# Side-chain swaps in a minibinder for a Ruegeria pyrophosphatase

The target is a putative manganese-dependent inorganic pyrophosphatase from Ruegeria, possibly just one domain of it.

Target sequence: MRVSDYMTRTVVSLTRDTEILRALHLMHEHDISNAPVVDEEGTLIGILSDRDCIRGVIQGTYHSEFAGLVSDFMSGEVETVGPDDGLIEATRRLMDLPHRLYPVVAGGDLVGVISRRDIISALTEKWQWSS

Starting binder sequence: MSEEEIKEGFEEFKKAVYELAKKDPKYKKVADKIFKNNPEMEKIFRIYIKRGVIDLDSVNRIFGISKEEMQIIIKFFEYYRKKQ

Here is the predicted structure of the unmutated complex.
């Protein structure tokens, strides 16, 4: 069982230059709690949570209504996995992390994402529960 | 990847999308919406074929799409990729 067998290859992302209030609205309207952040060329540069957005909006309210950008509040140090990583070993690394979505990177390139839902699906597939 | 290959791929992407659109009126509505502005949709397509990434803000600014419409757009890209 490898990460690439269960990852999502089409990645929905945000860009670093999106205003933080707009990012919160987009994430809310699209039911997203975590999103990868990319530059203009589609290169992975961070991850943004709804919690990060809320922090940014609240700080903007206190500091003369200055709304920051996604790049101001995203996590720039992103835990990633490789597509050829064993799924069980990757899961062990990810269990204690705060995000529900983990970028999959090969050779510095974003090649997919794997969610806790993807991991659950893989594990339940291994155990035959059907009658 | 040459400019010519990208343009040919975009035309193939449009054809694949309209194949799906024949099966479902909701897909037809979304397809018509996104292809009203070919230059902007081609820019989104370019990033997708290079990186597999769809920027939510760019798509929403250009087309004003709902969560359901975004899921349909994702299906369009995934269908195109499977045909390659």
């Amino acid at each position: 069982m490898r990460v690439s067998d269960y990852m999502t290859r089409t990645v929905v992302s945000l860009t670093r230059d999106t205003e933080i209030l707009r990012a919160l609205h987009l994430m809310h309207e699209h039911d997203i709690s975590n999103a990868p952040v990319v530059d203009e060329e589609g290169t992975l540069i961070g991850i943004l949570s709804d919690r990060d957005c809320i922090r940014g909006v609240i700080q903007g309210t206190y500091h003369s209504e200055f709304a920051g950008l996604v790049s101001d509040f995203m996590s720039g140090e992103v835990e990633t996995v490789g597509p050829d990583d064993g799924l069980i070993e990757a899961t062990r690394r990810l269990m204690d992390l705060p995000h529900r979505l983990y970028p999959v990177v090969a050779g510095g390139d974003l090649v997919g994402v794997i969610s806790r839902r993807d991991i659950i699906s893989a594990l339940t597939e291994k155990w035959q529960w059907s009658s | 990847m040459s400019e010519e290959e990208i343009k040919e791929g975009f035309e193939e992407f449009k054809k694949a999308v309209y194949e799906l659109a024949k099966k479902d009126p909701k897909y037809k509505k979304v397809a018509d919406k996104i292809f009203k502005n070919n230059p902007e949709m081609e820019k989104i397509f370019r990033i997708y074929i290079k990186r597999g990434v769809i920027d939510l803000d760019s798509v929403n600014r250009i087309f004003g799409i709902s969560k359901e419409e975004m899921q349909i757009i994702i299906k369009f890209f995934e269908y195109y990729r499977k045909k390659q």

All structures and binding effects here are computed rather than measured, so they may be mistaken.

## G52E + R61K

Q: The starting binder is the first template, the best design so far against which a candidate is judged. Its loop residue G52 makes a backbone hydrogen bond with the target's V11, and R61, in helix 4, lies near the target's like-charged R22. How does G52E + R61K compare?

A: It is a poorer predicted binder, so the template stays. E52 keeps the backbone bond and adds a salt bridge to the target's R9, while K61 hardly reaches R22. However, the binder's R81 now sits near the positive R9, and its L56 loses the target's L26. The loop may also need glycine's flexibility, but neither swap can be blamed individually.

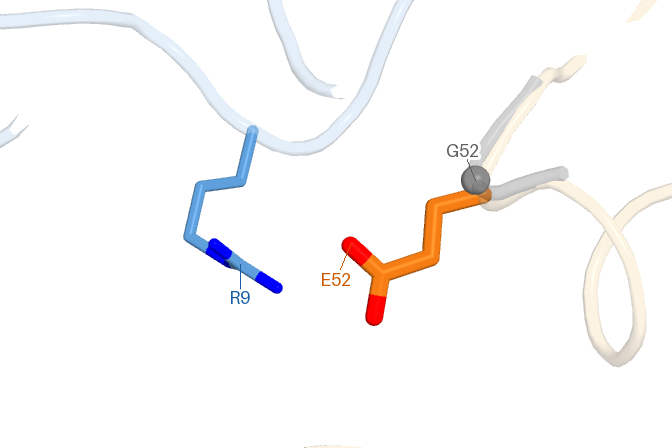
G52E beside the target's R9, with the old side chain in gray, the new one in orange and target residues in blue. Throughout, dashed lines are the polar contacts of just the one model drawn; only those that persist from model to model count as bonds in the text.

## D55T

Q: D55, in the binder's strand, rests against the target's T15. What does threonine do here?

A: D55T is predicted to be helpful and enters the template. T55 still touches T15, but the binder's D57 rearranges, giving up its salt bridge with the target's R22 to pack on L14 and hydrogen-bond to T15, backbone included. The binder's L56 also loses the target's L26. Threonine suits strands, and may settle this segment so that D57 can make those bonds.

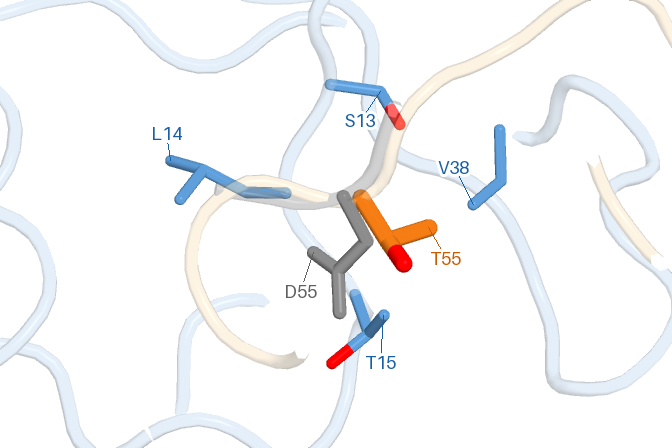
D55T with the target's S13, L14, T15 and V38.

## R81W

Q: R81, in the binder's helix 5, lies against the target's R9 and hydrogen-bonds to its backbone and to T10. How does R81W fare?

A: The candidate ranks lower and is dropped. W81 finds no lasting contact with the target. A rigid indole probably cannot replace the reach and hydrogen-bond donors that arginine offers this polar loop.

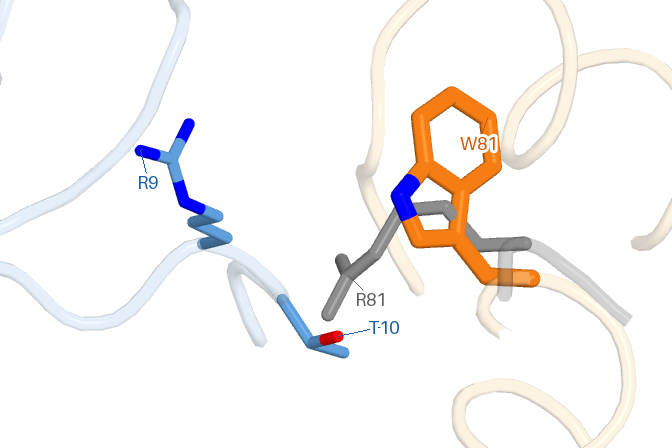
R81W with the target's R9 and T10.

## L56Y

Q: The binder's L56, in helix 4, nestles against the target's V12, L14 and H30, and its backbone bonds to that of S13. What follows from L56Y?

A: A large predicted loss follows, and leucine stays. Y56 keeps the backbone bond, touches V12, L26, H30 and I32, and hydrogen-bonds to H30. Yet the binder's M70 loses V12 and H30, and its E78 loses a hydrogen bond to the target's T10. The ring seems to win its own contacts by crowding helix 5 away.

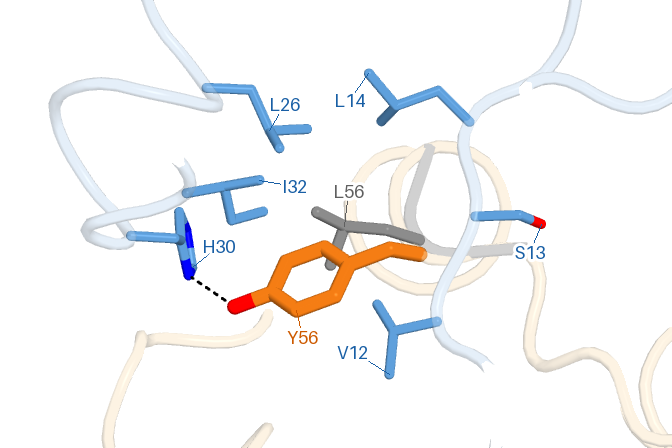
L56Y among the target's V12, S13, L14, L26, H30 and I32.

## I47L

Q: I47, in the binder's helix 3, only grazes the target's E40 and G42. Does I47L matter?

A: It is expected to give a stronger binder and is carried forward. L47 brushes the same loop, now including E41, which hardly explains the gain. Leucine's greater preference for helices may contribute.

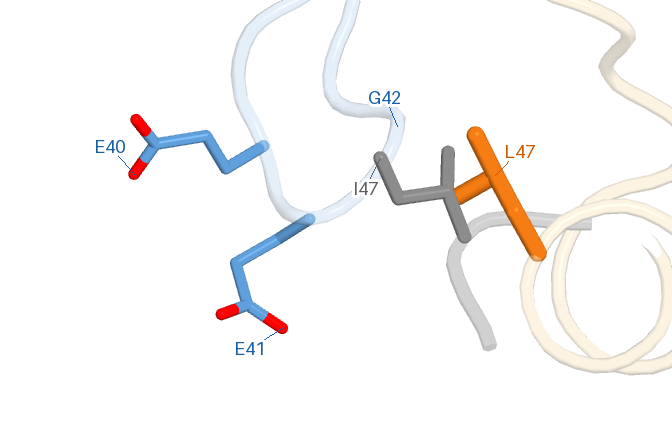
I47L near the target's E40, E41 and G42.

## Y48L

Q: Y48, also in the binder's helix 3, both packs against the target's T10 and hydrogen-bonds to it. What happens with Y48L?

A: The candidate is expected to be a far weaker binder and is discarded. It cannot be placed reliably on the target, so its contacts are unknown. Leucine lacks both the ring and the hydroxyl, and this result alone cannot say which matters.

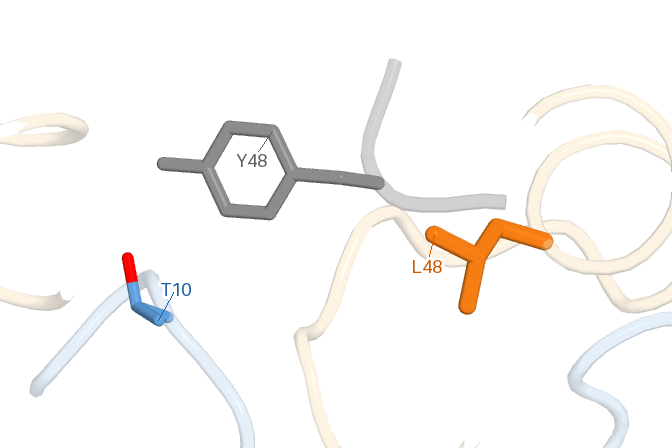
Y48L by the target's T10, with the variant overlaid on the template's pose.

## S58K + M70F

Q: The binder's S58, in helix 4, scarcely meets the target's T15, while M70, in helix 5, covers the target's V12 and H30. How does S58K + M70F rank?

A: It ranks higher, and both swaps join the template. K58 packs against T15 and F70 keeps methionine's partners, although the binder's R61 is again near the target's R22. Lysine's longer chain and phenylalanine's flat ring could each improve packing, so the credit belongs to the pair.

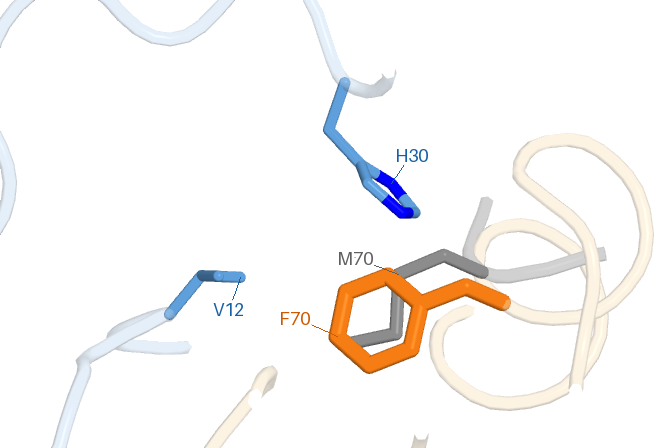
M70F against the target's V12 and H30.

## I54V

Q: The binder's strand residue I54 pairs its backbone with the target's V11 and S13, and its side chain touches T10. What is the effect of I54V?

A: The swap is predicted to be harmless, but brings no gain and is not kept. V54 retains the backbone bonds and loses T10, while the binder's I74 picks up T10 and its V53 packs on the target's V38. Strand pairing, which valine also supports, is probably this position's main job.

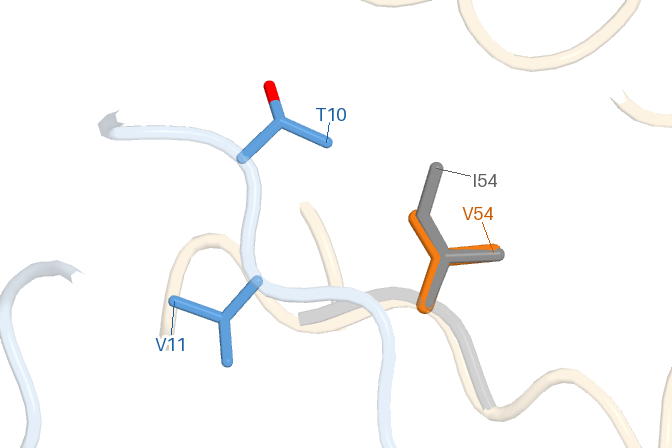
I54V with the target's T10 and V11.

## V53I

Q: V53, in the binder's strand, is in only glancing contact with the target's V11, S13, V38, G42 and L110. What does V53I change?

A: Predicted binding is about the same, so valine remains. I53 does pack against V38, G42 and L110, but filling this space evidently adds little. More contact need not mean a better design.

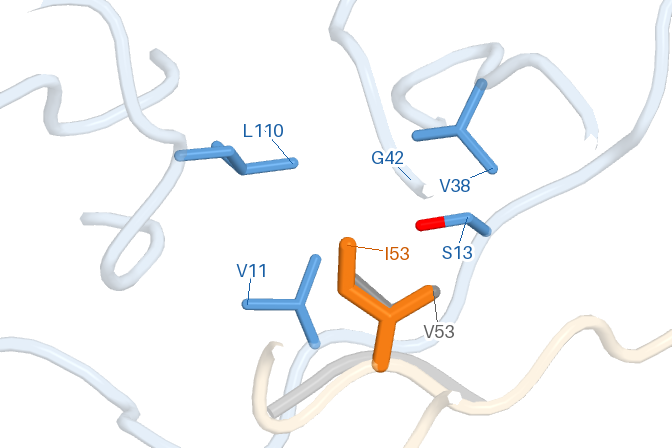
V53I with the target's V11, S13, V38, G42 and L110.

## R61E

Q: The binder's R61 sits close to the target's R22, positive beside positive. How does reversing the charge with R61E turn out?

A: The candidate ranks level with the template and is set aside. E61 only skims R22 and forms no salt bridge, while the binder's V53 gains the target's V38. The original repulsion is probably mild, perhaps because water screens the charges.

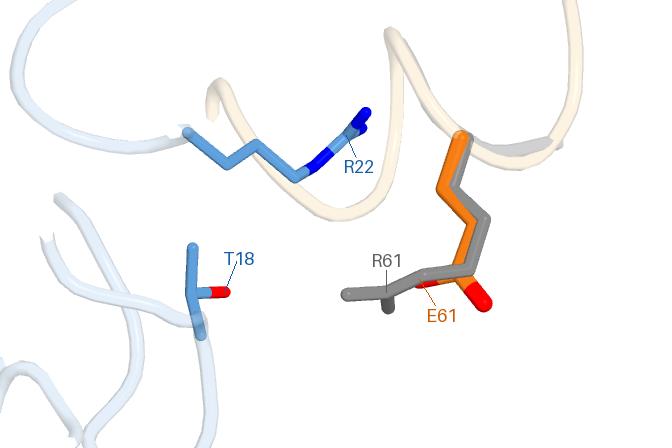
R61E near the target's T18 and R22.

## L56A + R61L

Q: In the current template, L56 packs on the target's V12 and H30 and bonds to the S13 backbone, and R61 still neighbours the target's R22. What about L56A + R61L?

A: This is a much poorer predicted binder, and the template stands. A56 keeps the backbone bond and touches L26, but loses V12 and H30. L61 leans on R22, and the binder's K58 gains a salt bridge to the target's D17. Since position 61 tolerates glutamate, the lost leucine packing at 56 is the likelier cause, though the swaps are not separated.

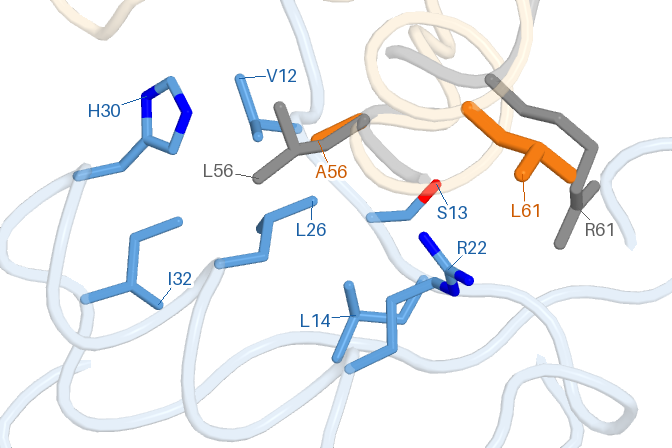
L56A + R61L with the target's V12, S13, L14, R22, L26, H30 and I32.

## D57F

Q: The binder's D57, in helix 4, fits against the target's L14, T15 and T18, hydrogen-bonding to both threonines and to the T15 backbone. How does D57F do?

A: D57F is predicted to be very harmful and is rejected. F57 lies against T18, R22 and L26 with none of those hydrogen bonds. The binder's L56 trades the target's V12 for L14, and its K58 loses T15. This site appears to need a compact hydrogen-bond acceptor, which a nonpolar ring cannot imitate.

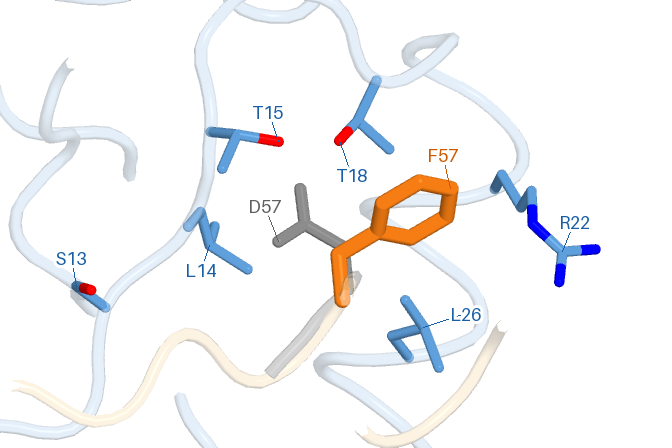
D57F with the target's S13, L14, T15, T18, R22 and L26.

## N38P

Q: N38, in the binder's helix 3, has no stable contact with the target. What comes of N38P?

A: There is no clear predicted gain or loss, and asparagine stays. P38 is likewise out of contact. Proline often disrupts helices, but may be tolerated here because it falls near the start of one.

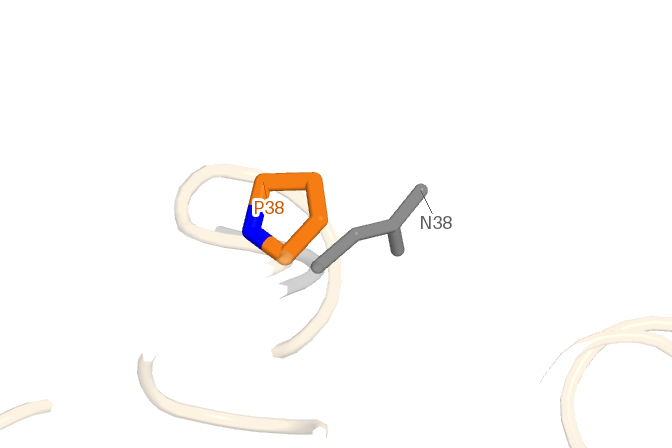
N38P, with no target residue close enough to show.

## Y48F

Q: The binder's Y48 offers the target's T10 both packing and a hydrogen bond. How does Y48F, which removes only the hydroxyl, compare?

A: It is expected to bind about as well, and the template keeps tyrosine. F48 packs on T10 without the hydrogen bond, and the binder's L47 settles against the target's E41. Set beside the large loss with Y48L, this suggests that the aromatic ring is what counts.

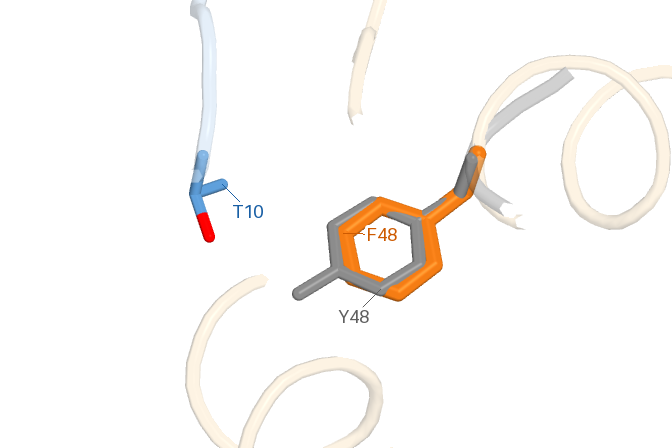
Y48F against the target's T10.

## L56E + D57Q

Q: The binder's L56 contacts the target's V12, S13 and H30, and its D57 engages L14, T15 and T18. What results from L56E + D57Q?

A: The pair ranks far lower and is not adopted. No dependable binding pose emerges, so any reason is tentative. Glutamate would put a charge on a largely nonpolar patch, and glutamine may be too long for aspartate's hydrogen bonds. Either or both could be responsible.

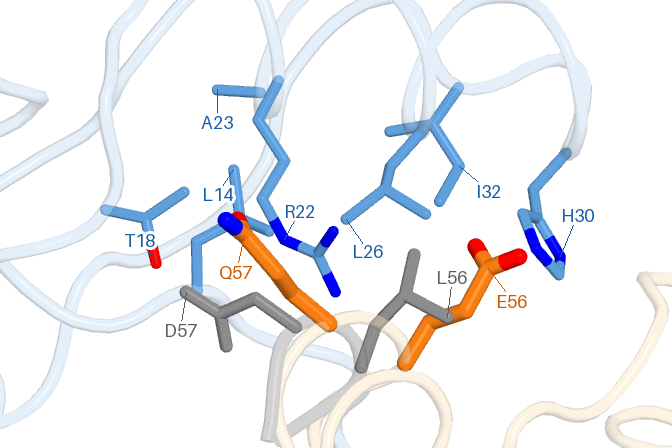
L56E + D57Q overlaid on the template's pose, with the target's L14, T18, R22, A23, L26, H30 and I32.

## V53I + I65V

Q: The binder's V53 lightly brushes the target around V38, G42 and L110, and its loop residue I65 has no regular target partner. How does V53I + I65V fare?

A: Together the swaps are predicted to be neutral, and neither is kept. I53 again packs on V38, G42 and L110, while V65 makes no steady contact. This agrees with the result for V53I alone.

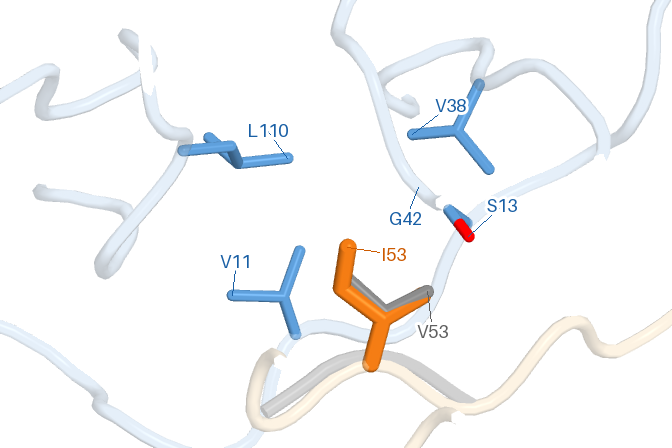
V53I, from the paired candidate, with the target's V11, S13, V38, G42 and L110.

## N60D

Q: N60, in the binder's helix 4, hydrogen-bonds to the target's R22 and rests on L26. What does the negative charge of N60D do?

A: The ranking is essentially unchanged, so asparagine remains. D60 forms a salt bridge with R22 and still touches L26. The cost of stripping water from a charged group may cancel the advantage over a neutral hydrogen bond.

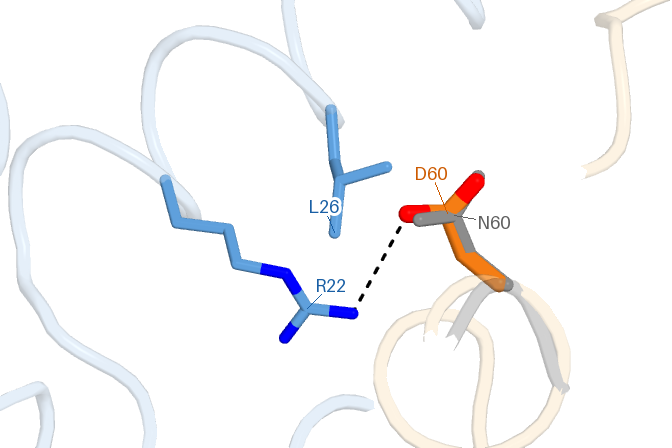
N60D with the target's R22 and L26.

## S66N

Q: The binder's loop residue S66 just skirts the target's E29 and H30. Does S66N make a difference?

A: S66N is predicted to be harmless but no help, and is left out. N66 has only a faint contact with H30. Both small polar residues seem too peripheral to matter much.

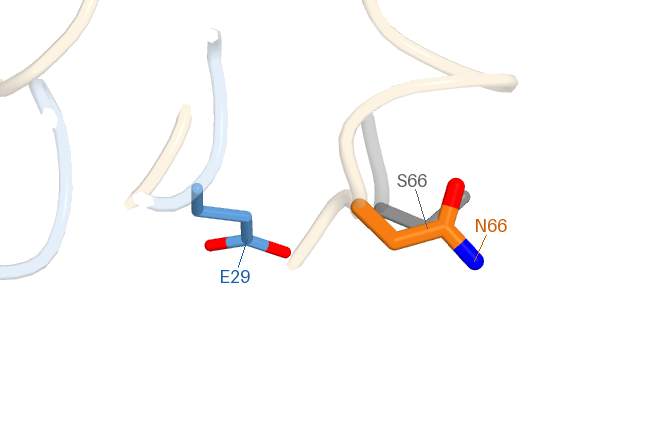
S66N near the target's E29.

## I65V

Q: I65, in the same binder loop, makes no consistent contact with the target. How does I65V rank by itself?

A: It ranks about the same, and the template is unchanged. V65 comes only marginally within reach of the target's H30, so the missing methyl group probably has little bearing on the interface.

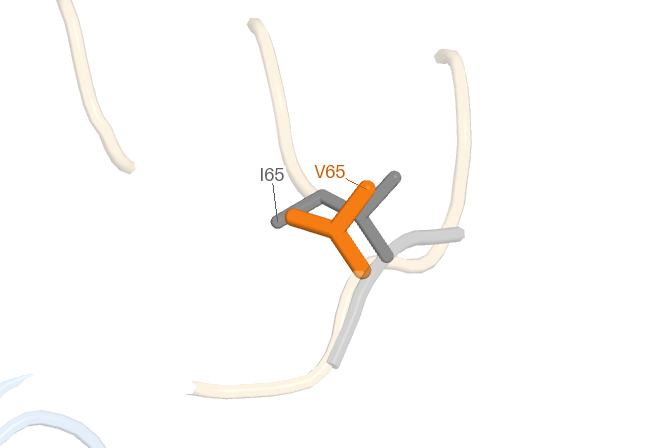
I65V, with no target residue near enough to be drawn.

## The final template

The best design carries I47L + D55T + S58K + M70F. It is a far better predicted binder than the starting design, and its interface is modelled with confidence.

Final binder sequence: MSEEEIKEGFEEFKKAVYELAKKDPKYKKVADKIFKNNPEMEKIFRLYIKRGVITLDKVNRIFGISKEEFQIIIKFFEYYRKKQ

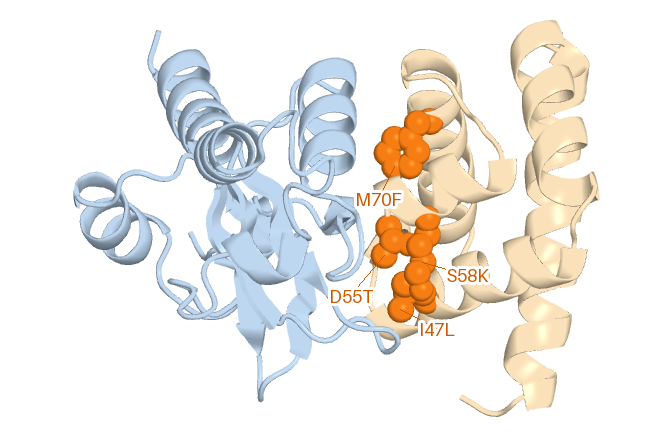
The whole final complex, with the target in pale blue, the binder in pale orange and the side chains that differ from the start as orange spheres.

## What this target wants from a binder

The predictions favor a binder whose backbone, at G52, I54 and L56, pairs with the target's strand at V11 and S13. Isoleucine and valine serve equally well at binder positions 53 and 54, and threonine is preferred to aspartate at 55.

Binder positions 48, 56 and 57 appear to carry the most weight. Position 48 wants an aromatic ring against the target's T10, with the hydroxyl optional. Position 56 wants leucine's size and nonpolar character against the target's V12 and H30. Position 57 wants aspartate's compact hydrogen bonding to the target's T15 and T18.

Around this core, the predictions favor binder R81 reaching the target's R9 and T10, leucine at 47, and K58 with F70 as a pair. The binder's R51 and K67 form salt bridges to the target's D109 and D31, but their importance is untested.

Avoid leucine at 48, bulky rings at 56 and 57, and tryptophan at 81. Alanine or glutamate at 56, and glutamate at 52, are also suspect, though each appears only alongside another swap. Little predicted benefit comes from extra packing at 53, small changes at 65 and 66, or negative charges at 60 and 61 facing the target's R22.